Client: The target is dihydrofolate reductase from Halobacteria: MVELVAIAGVAKNGVIGDGEDIPWHYEEDHNQYKRRVRDHPVIVGRKTYDQMGKIPTTIPIVVTRSPQYSSETGAIYVSSVGEAVMEAEQYSDRVYIIGGQSIYSLFLPYTNRVLISEIPEYDHGSRVFPYLGTDWKIQTVHEYTEFQLVEYVQPNPRSIDG

The starting design is an 86-residue minibinder: MSPAERAKRILEEFIETGSPEVREIAERMIRLLEEGTEEAMEEVFKLFADLVDPYVNDPDALDPLKELYDAIQEFHIEVVKEAERQ

Predicted structure:
């Protein structure tokens, strides 16, 4: 059974950035993000992947309806939630979901933990992190110099195999 | 088209093509969208998860489910804003 962990930086107005141009740059946030995803598969949407590129040391699992491209760059293209998880679990028992908005949304029912960097700025982007319902509880708050990282947990995520 | 109308249109497609269980879920979601309260929207988000389950391996459902969630979330933002004015 694989653990799905969503990780995102979120502005005060809920925005997760415009996908390609993140107007804030917090070194501690960047460093903790890279440290967490290192050596893990990362599930990412096609638009987000095309804009941000491969994060070094990760295995990108790119969700797209049309998985036409080869994986010569080390990316794995999948066309469903189930396929993404099946591919990811071959590499690790912990898998990170790194966006965008639609990908967070589709995987949220099956997600064990959500790590939110609460960025103390407003952003004008249109993409937002999905609503975390009342079943999600704060487990830990990490204080950094310029932001907080909040860990949310859902004790009973759905199983993909039913 | 408003976010609520977009969500309903997509849910009608699931009603037309889905199993009896999917139809029941989608019909409930439509009724809750029409109520348009914060409490109703909390249930809509839970039902979205129920709707995704039968389609986790279906590539053709990927885009409709993405579009549906986007519409639901846009409507939820409107609902929250209206509640804050009261």
């Amino acid at each position: 059974m694989v653990e799905l962990v969503a990780i995102a930086g979120v502005a005060k107005n809920g925005v997760i950035g415009d996908g390609e141009d993140i107007p804030w740059h917090y070194e501690e946030d960047h460093n903790q993000y890279k440290r967490r995803v290192r050596d893990h598969p990362v599930i990412v949407g096609r638009k987000t992947y095309d804009q941000m590129g491969k994060i070094p040391t990760t295995i990108p699992i790119v969700v797209t309806r049309s998985p036409q491209y080869s994986s010569e760059t080390g990316a794995i293209y999948v066309s469903s939630v189930g396929e993404a998880v099946m591919e990811a679990e071959q590499y690790s028992d912990r898998v990170y979901i790194i966006g965008g908005q639609s990908i967070y949304s589709l995987f949220l029912p099956y997600t064990n933990r959500v790590l939110i960097s609460e960025i103390p700025e407003y952003d004008h982007g249109s993409r937002v992190f999905p609503y975390l319902g009342t079943d999600w509880k704060i487990q830990t708050v990490h204080e950094y110099t310029e932001f907080q990282l909040v860990e949310y947990v859902q004790p009973n995520p759905r199983s993909i195999d039913g | 088209m408003s976010p609520a109308e977009r969500a309903k249109r997509i849910l009608e497609e699931f009603i037309e093509t889905g199993s009896p269980e999917v139809r029941e879920i989608a019909e409930r979601m439509i009724r809750l969208l029409e109520e348009g309260t914060e409490e109703a929207m909390e249930e809509v988000f839970k039902l979205f998860a129920d709707l995704v389950d039968p389609y986790v391996n279906d590539p053709d459902a990927l885009d409709p489910l993405k579009e549906l969630y986007d519409a639901i979330q846009e409507f939820h933002i409107e609902v929250v804003k209206e509640a804050e004015r009261q």

How does it sit?

Consultant: Binder helix 3 lies against target P109, Y110, Y131 and R158, and the following loop meets target S80 to G82. Helix 4 runs from target R65 across L106 to Y131. All structures and binding effects here are a model's plausible guesses, not measurements.

Client: The first candidate combines E42S, D63V and K66R. Binder E42 hydrogen-bonds to target Y131 and T134, D63 forms a salt bridge with target R65, and K66 rests on target S102 and L106. Would these edits tighten or loosen the grip?

Consultant: Loosen it greatly, the prediction says. No reliable pose emerges, and the blame can't be divided among the edits. The start remains the baseline, our best design so far.

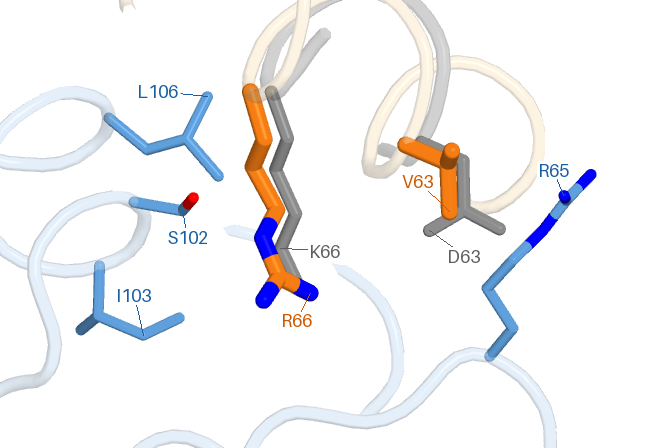
K66R and D63V near target R65, S102, I103 and L106, with old side chains gray, new ones orange and target residues blue. Here and below, any dashes link polar atoms that lie close in one sampled model; a bond that most other predictions lack is treated as absent in the text.

Client: Binder F45 leans on target Y131. With F45Q, is binding tightened or loosened?

Consultant: Loosened sharply, by the look of the model. Glutamine still touches Y131, but binder E42 loses its hydrogen bonds. In this baseline, the aromatic ring may help hold that corner in place.

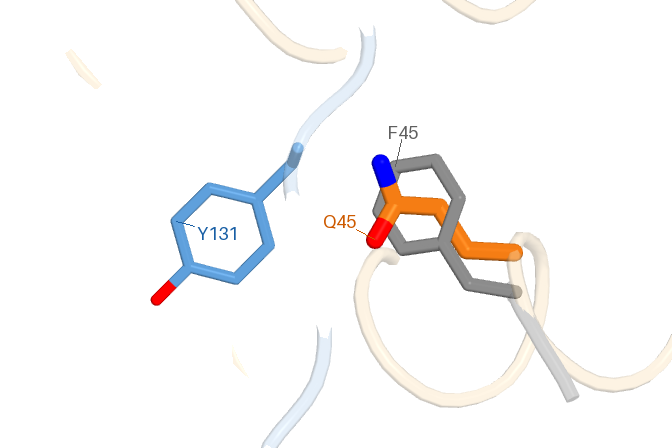
F45Q beside target Y131.

Client: Binder D53 hydrogen-bonds to target Y110 and forms a salt bridge with R158. Is D53V predicted to strengthen or weaken binding?

Consultant: Predicted to weaken it greatly, leaving no dependable pose. Valine can make neither polar interaction, and this baseline seems to rely on them.

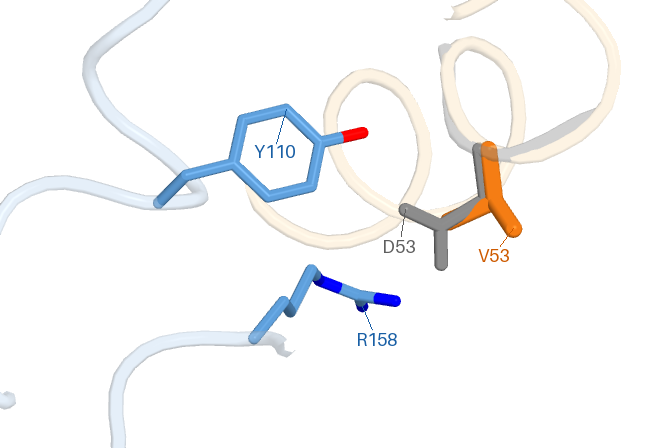
D53V laid onto the baseline's pose, near target Y110 and R158.

Client: What is the expected effect of E42G, which removes the binder side chain that bonds to target Y131 and T134?

Consultant: It is expected to diminish binding severely. The binder has no convincing placement. Glycine gives up both packing and side-chain hydrogen bonds, and may also destabilize helix 3.

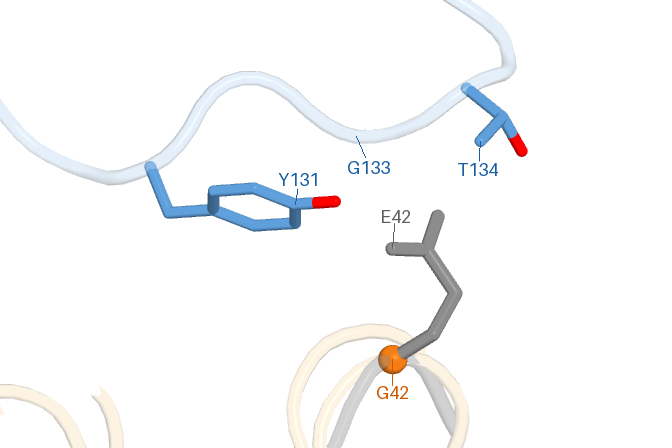
E42G laid onto the baseline's pose, near target Y131, G133 and T134.

Client: Binder H76 also touches target Y131. Would H76L tighten or loosen the grip?

Consultant: Loosen it, in the model. Leucine keeps that contact, but binder E42 loses its bond to the target T134 backbone, and binder L62 shifts from target L106 toward S79. The new shape may nudge helix 4.

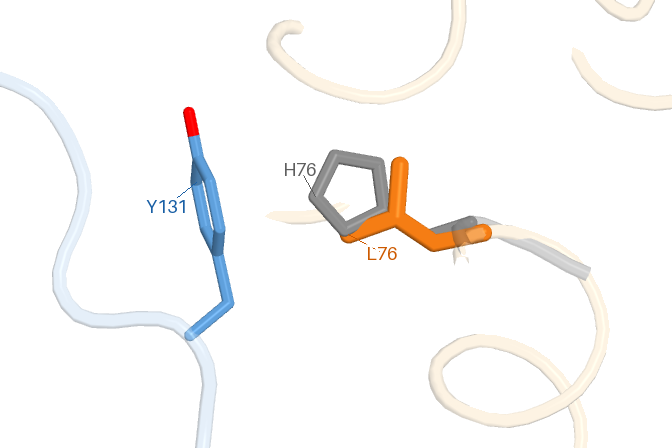
H76L beside target Y131.

Client: In the binder's loop, V56 nestles against target V81 and Y110 while its backbone bonds to S80, V81 and G82. With V56L, is binding tightened or loosened?

Consultant: Loosened a great deal, as modelled. Leucine keeps those contacts and adds target I160, while binder L62 leaves target L106. Crowding is possible, but the contacts don't explain so large a drop.

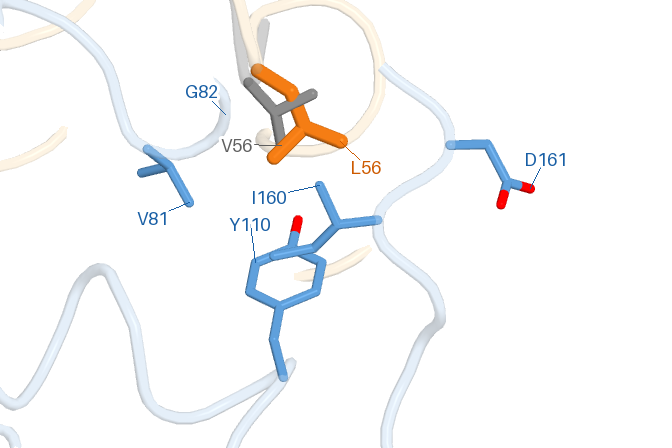
V56L among target V81, G82, Y110 and I160.

Client: Is E42L predicted to strengthen or weaken binding, given the binder glutamate's bonds to target Y131 and T134?

Consultant: Predicted to weaken it. Leucine lies against Y131 without those bonds, and binder Q73 loses its bond to that residue's backbone. The retained packing may be why it costs less than glycine.

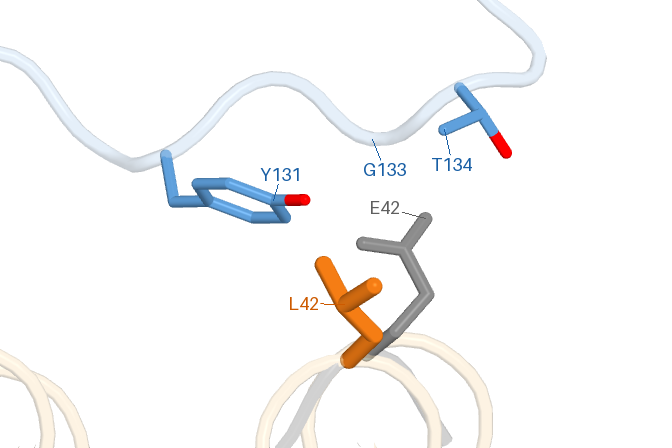
E42L near target Y131, G133 and T134.

Client: Binder A49 sits against target P109 and R158. What is the expected effect of A49N?

Consultant: It is expected to enhance binding, so this candidate becomes the baseline. N49 stays on P109, and its backbone hydrogen-bonds to R158. Binder F48 now reaches target S105 and L106, and binder L62 reaches target S79, although E42 loses its hydrogen bonds. Helix 3 apparently settles into a different fit.

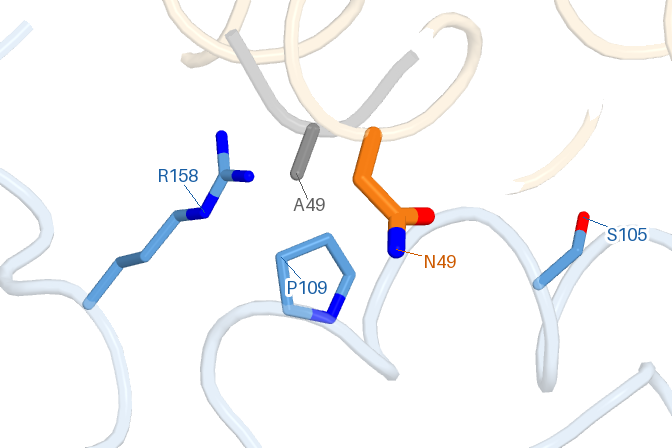
A49N near target S105, P109 and R158.

Client: Binder K66 lies along target S102 and L106. Would K66M tighten or loosen the grip?

Consultant: Tighten it, according to the prediction, and the edit is carried forward. Methionine keeps both contacts and adds target I103. A flexible, uncharged chain probably suits this largely hydrophobic patch, where lysine's charge would be costly to bury.

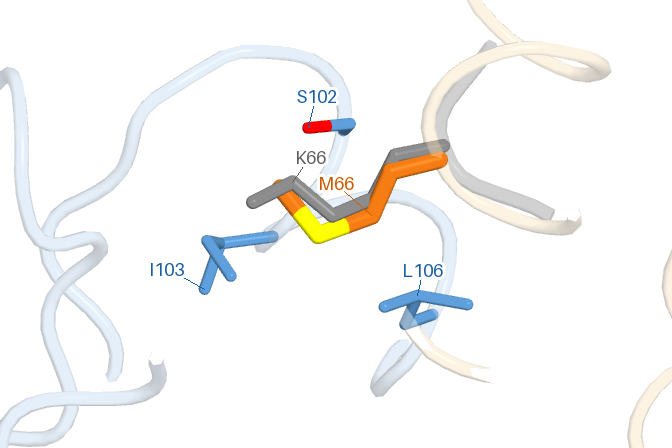
K66M against target S102, I103 and L106.

Client: Next come F45I, V52P and D53E together. Binder F45 touches target Y131, V52 touches target Y110, and D53 bonds to target Y110 and R158. Is binding tightened or loosened?

Consultant: Much loosened, by the look of the prediction. I45 and P52 only graze the target, and E53 moves to target I160, D161 and G162. Binder D50 loses its salt bridge to R158, and V56 loses some backbone bonds. Proline may distort the end of helix 3, though its effect isn't isolated.

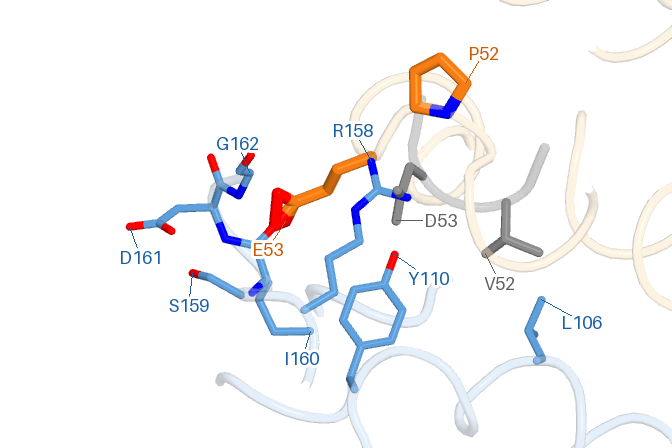
D53E and V52P near target Y110, R158, I160, D161 and G162.

Client: Binder F48 contacts target S105 and L106, D50 pairs with target R158, and V52 meets target Y110. Is a candidate with F48H, D50N and V52N predicted to strengthen or weaken binding?

Consultant: Predicted to weaken it. H48 makes no lasting contact, N52 only brushes the surface, and N50 holds R158 by a hydrogen bond in place of the salt bridge. Lost hydrophobic packing and lost charge pairing could both contribute.

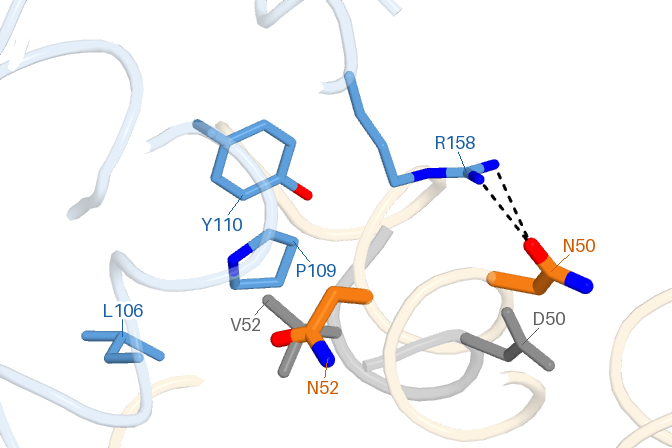
V52N and D50N near target L106, P109, Y110 and R158.

Client: Binder Y69 rests on target Q101, S105 and P130. What is the expected effect of Y69F?

Consultant: Essentially no effect is expected, so the baseline keeps tyrosine. Phenylalanine makes the same contacts, suggesting that the ring matters here more than the hydroxyl.

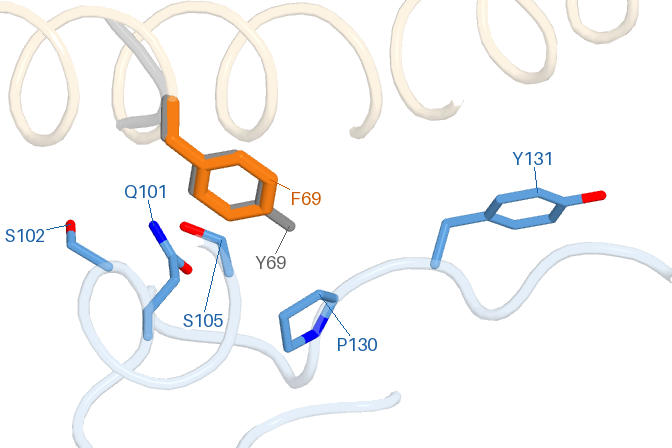
Y69F among target Q101, S105 and P130.

Client: Consider D53I, Y69L and D70Y. Binder D53 bonds to target Y110 and R158, Y69 covers the patch just described, and D70 bonds to target Q101 and pairs with R127. Would these tighten or loosen the grip?

Consultant: Loosen it drastically, in the model, with no trustworthy pose. Removing two salt-bridging acids and the ring at 69 may be too much at once, but no single edit can be blamed.

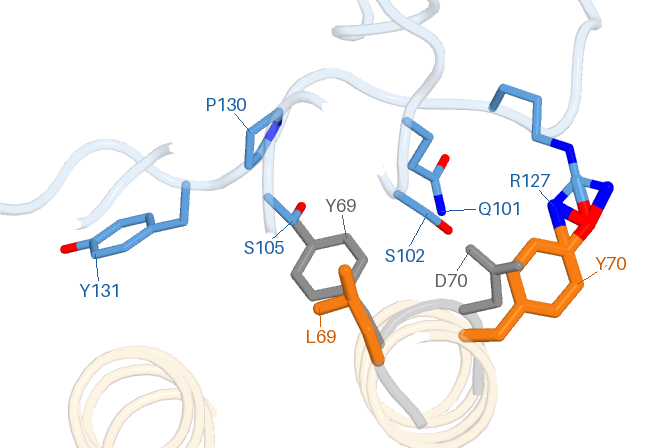
Y69L and D70Y laid onto the baseline's pose, near target Q101, S105, R127 and P130.

Client: Another candidate has E16R, F45Q and D53V. Binder E16, in helix 1, has no stable target contact, F45 touches target Y131, and D53 bonds to target Y110 and R158. Is binding tightened or loosened?

Consultant: Tightened, by the look of the model, and all three edits enter the baseline. Q45 stays on Y131, V53 lies against R158, and R16 still makes no lasting contact. Binder V52 shifts from target Y110 to P109, and binder I77 gains target V128.

F45Q and D53V each did badly alone in the starting design. Perhaps N49 and M66 support a fit that tolerates them, or the added net positive charge suits this acidic target. The contacts don't settle it.

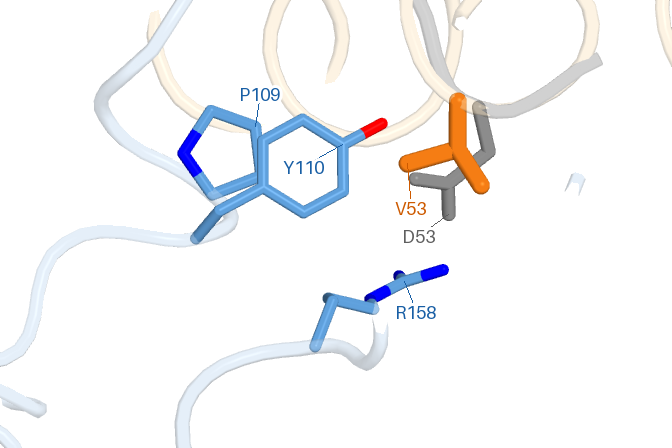
D53V near target P109, Y110 and R158.

Client: Binder E42 now simply rests against target Y131. Is E42I predicted to strengthen or weaken binding?

Consultant: Neither; predicted binding stays about the same, and the baseline keeps E42. Isoleucine also touches Y131, while binder I77 loses target V128. With glutamate's hydrogen bonds already gone, there is probably less to lose than with E42L earlier.

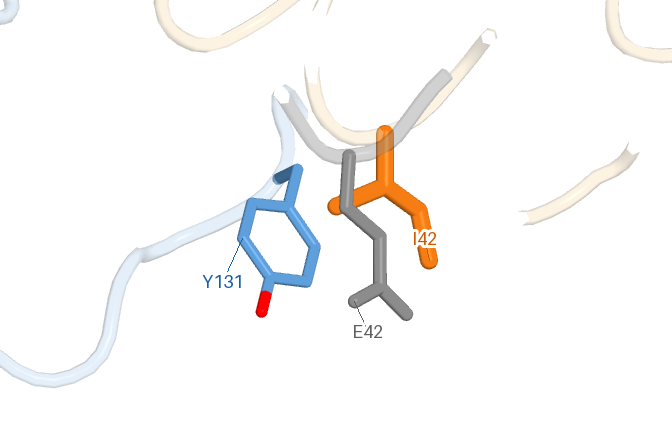
E42I beside target Y131.

Client: Which design is best overall?

Consultant: The one carrying E16R, F45Q, A49N, D53V and K66M. Its predicted binding is far better than the start's, and its interface is modelled with confidence: MSPAERAKRILEEFIRTGSPEVREIAERMIRLLEEGTEEAMEEVQKLFNDLVVPYVNDPDALDPLMELYDAIQEFHIEVVKEAERQ

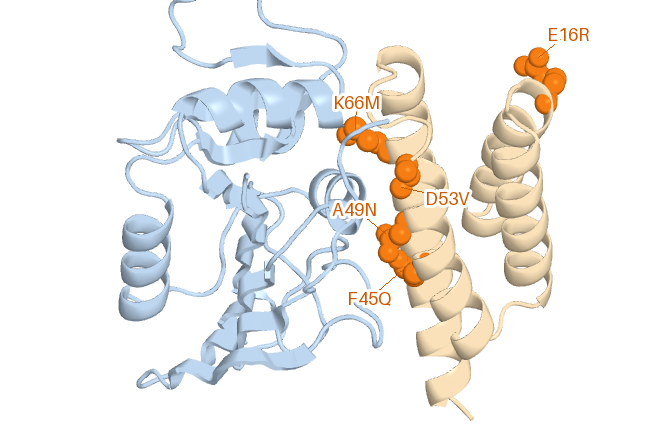
The whole final complex, with the target pale blue, the binder pale orange and side chains that differ from the start as orange spheres.

Client: What does this target want from a binder?

Consultant: The predictions favor a hydrophobic face on binder helix 4: L62 against target V63 to R65, L65 on target L106, and methionine at 66 reaching target I103. An aromatic ring at 69 suits the patch by target P130, with or without a hydroxyl. Around that face, binder acids D50, D60 and D70 pair with target R158, R65 and R127, respectively.

On helix 3, they favor asparagine at 49 beside target P109, probably with nonpolar side chains at 48 and 52. In the loop, they favor compact valine at 56, its backbone bonded to target V81 and G82. Near target Y131, they prefer histidine to leucine at 76, and a side chain at 42 large enough to pack.

They argue against glycine at 42, leucine at 56 and, less certainly, proline at 52. Positions 45 and 53 depend on context: glutamine and valine are favored only alongside the other edits, so an edit that fails on one baseline can be worth revisiting on another.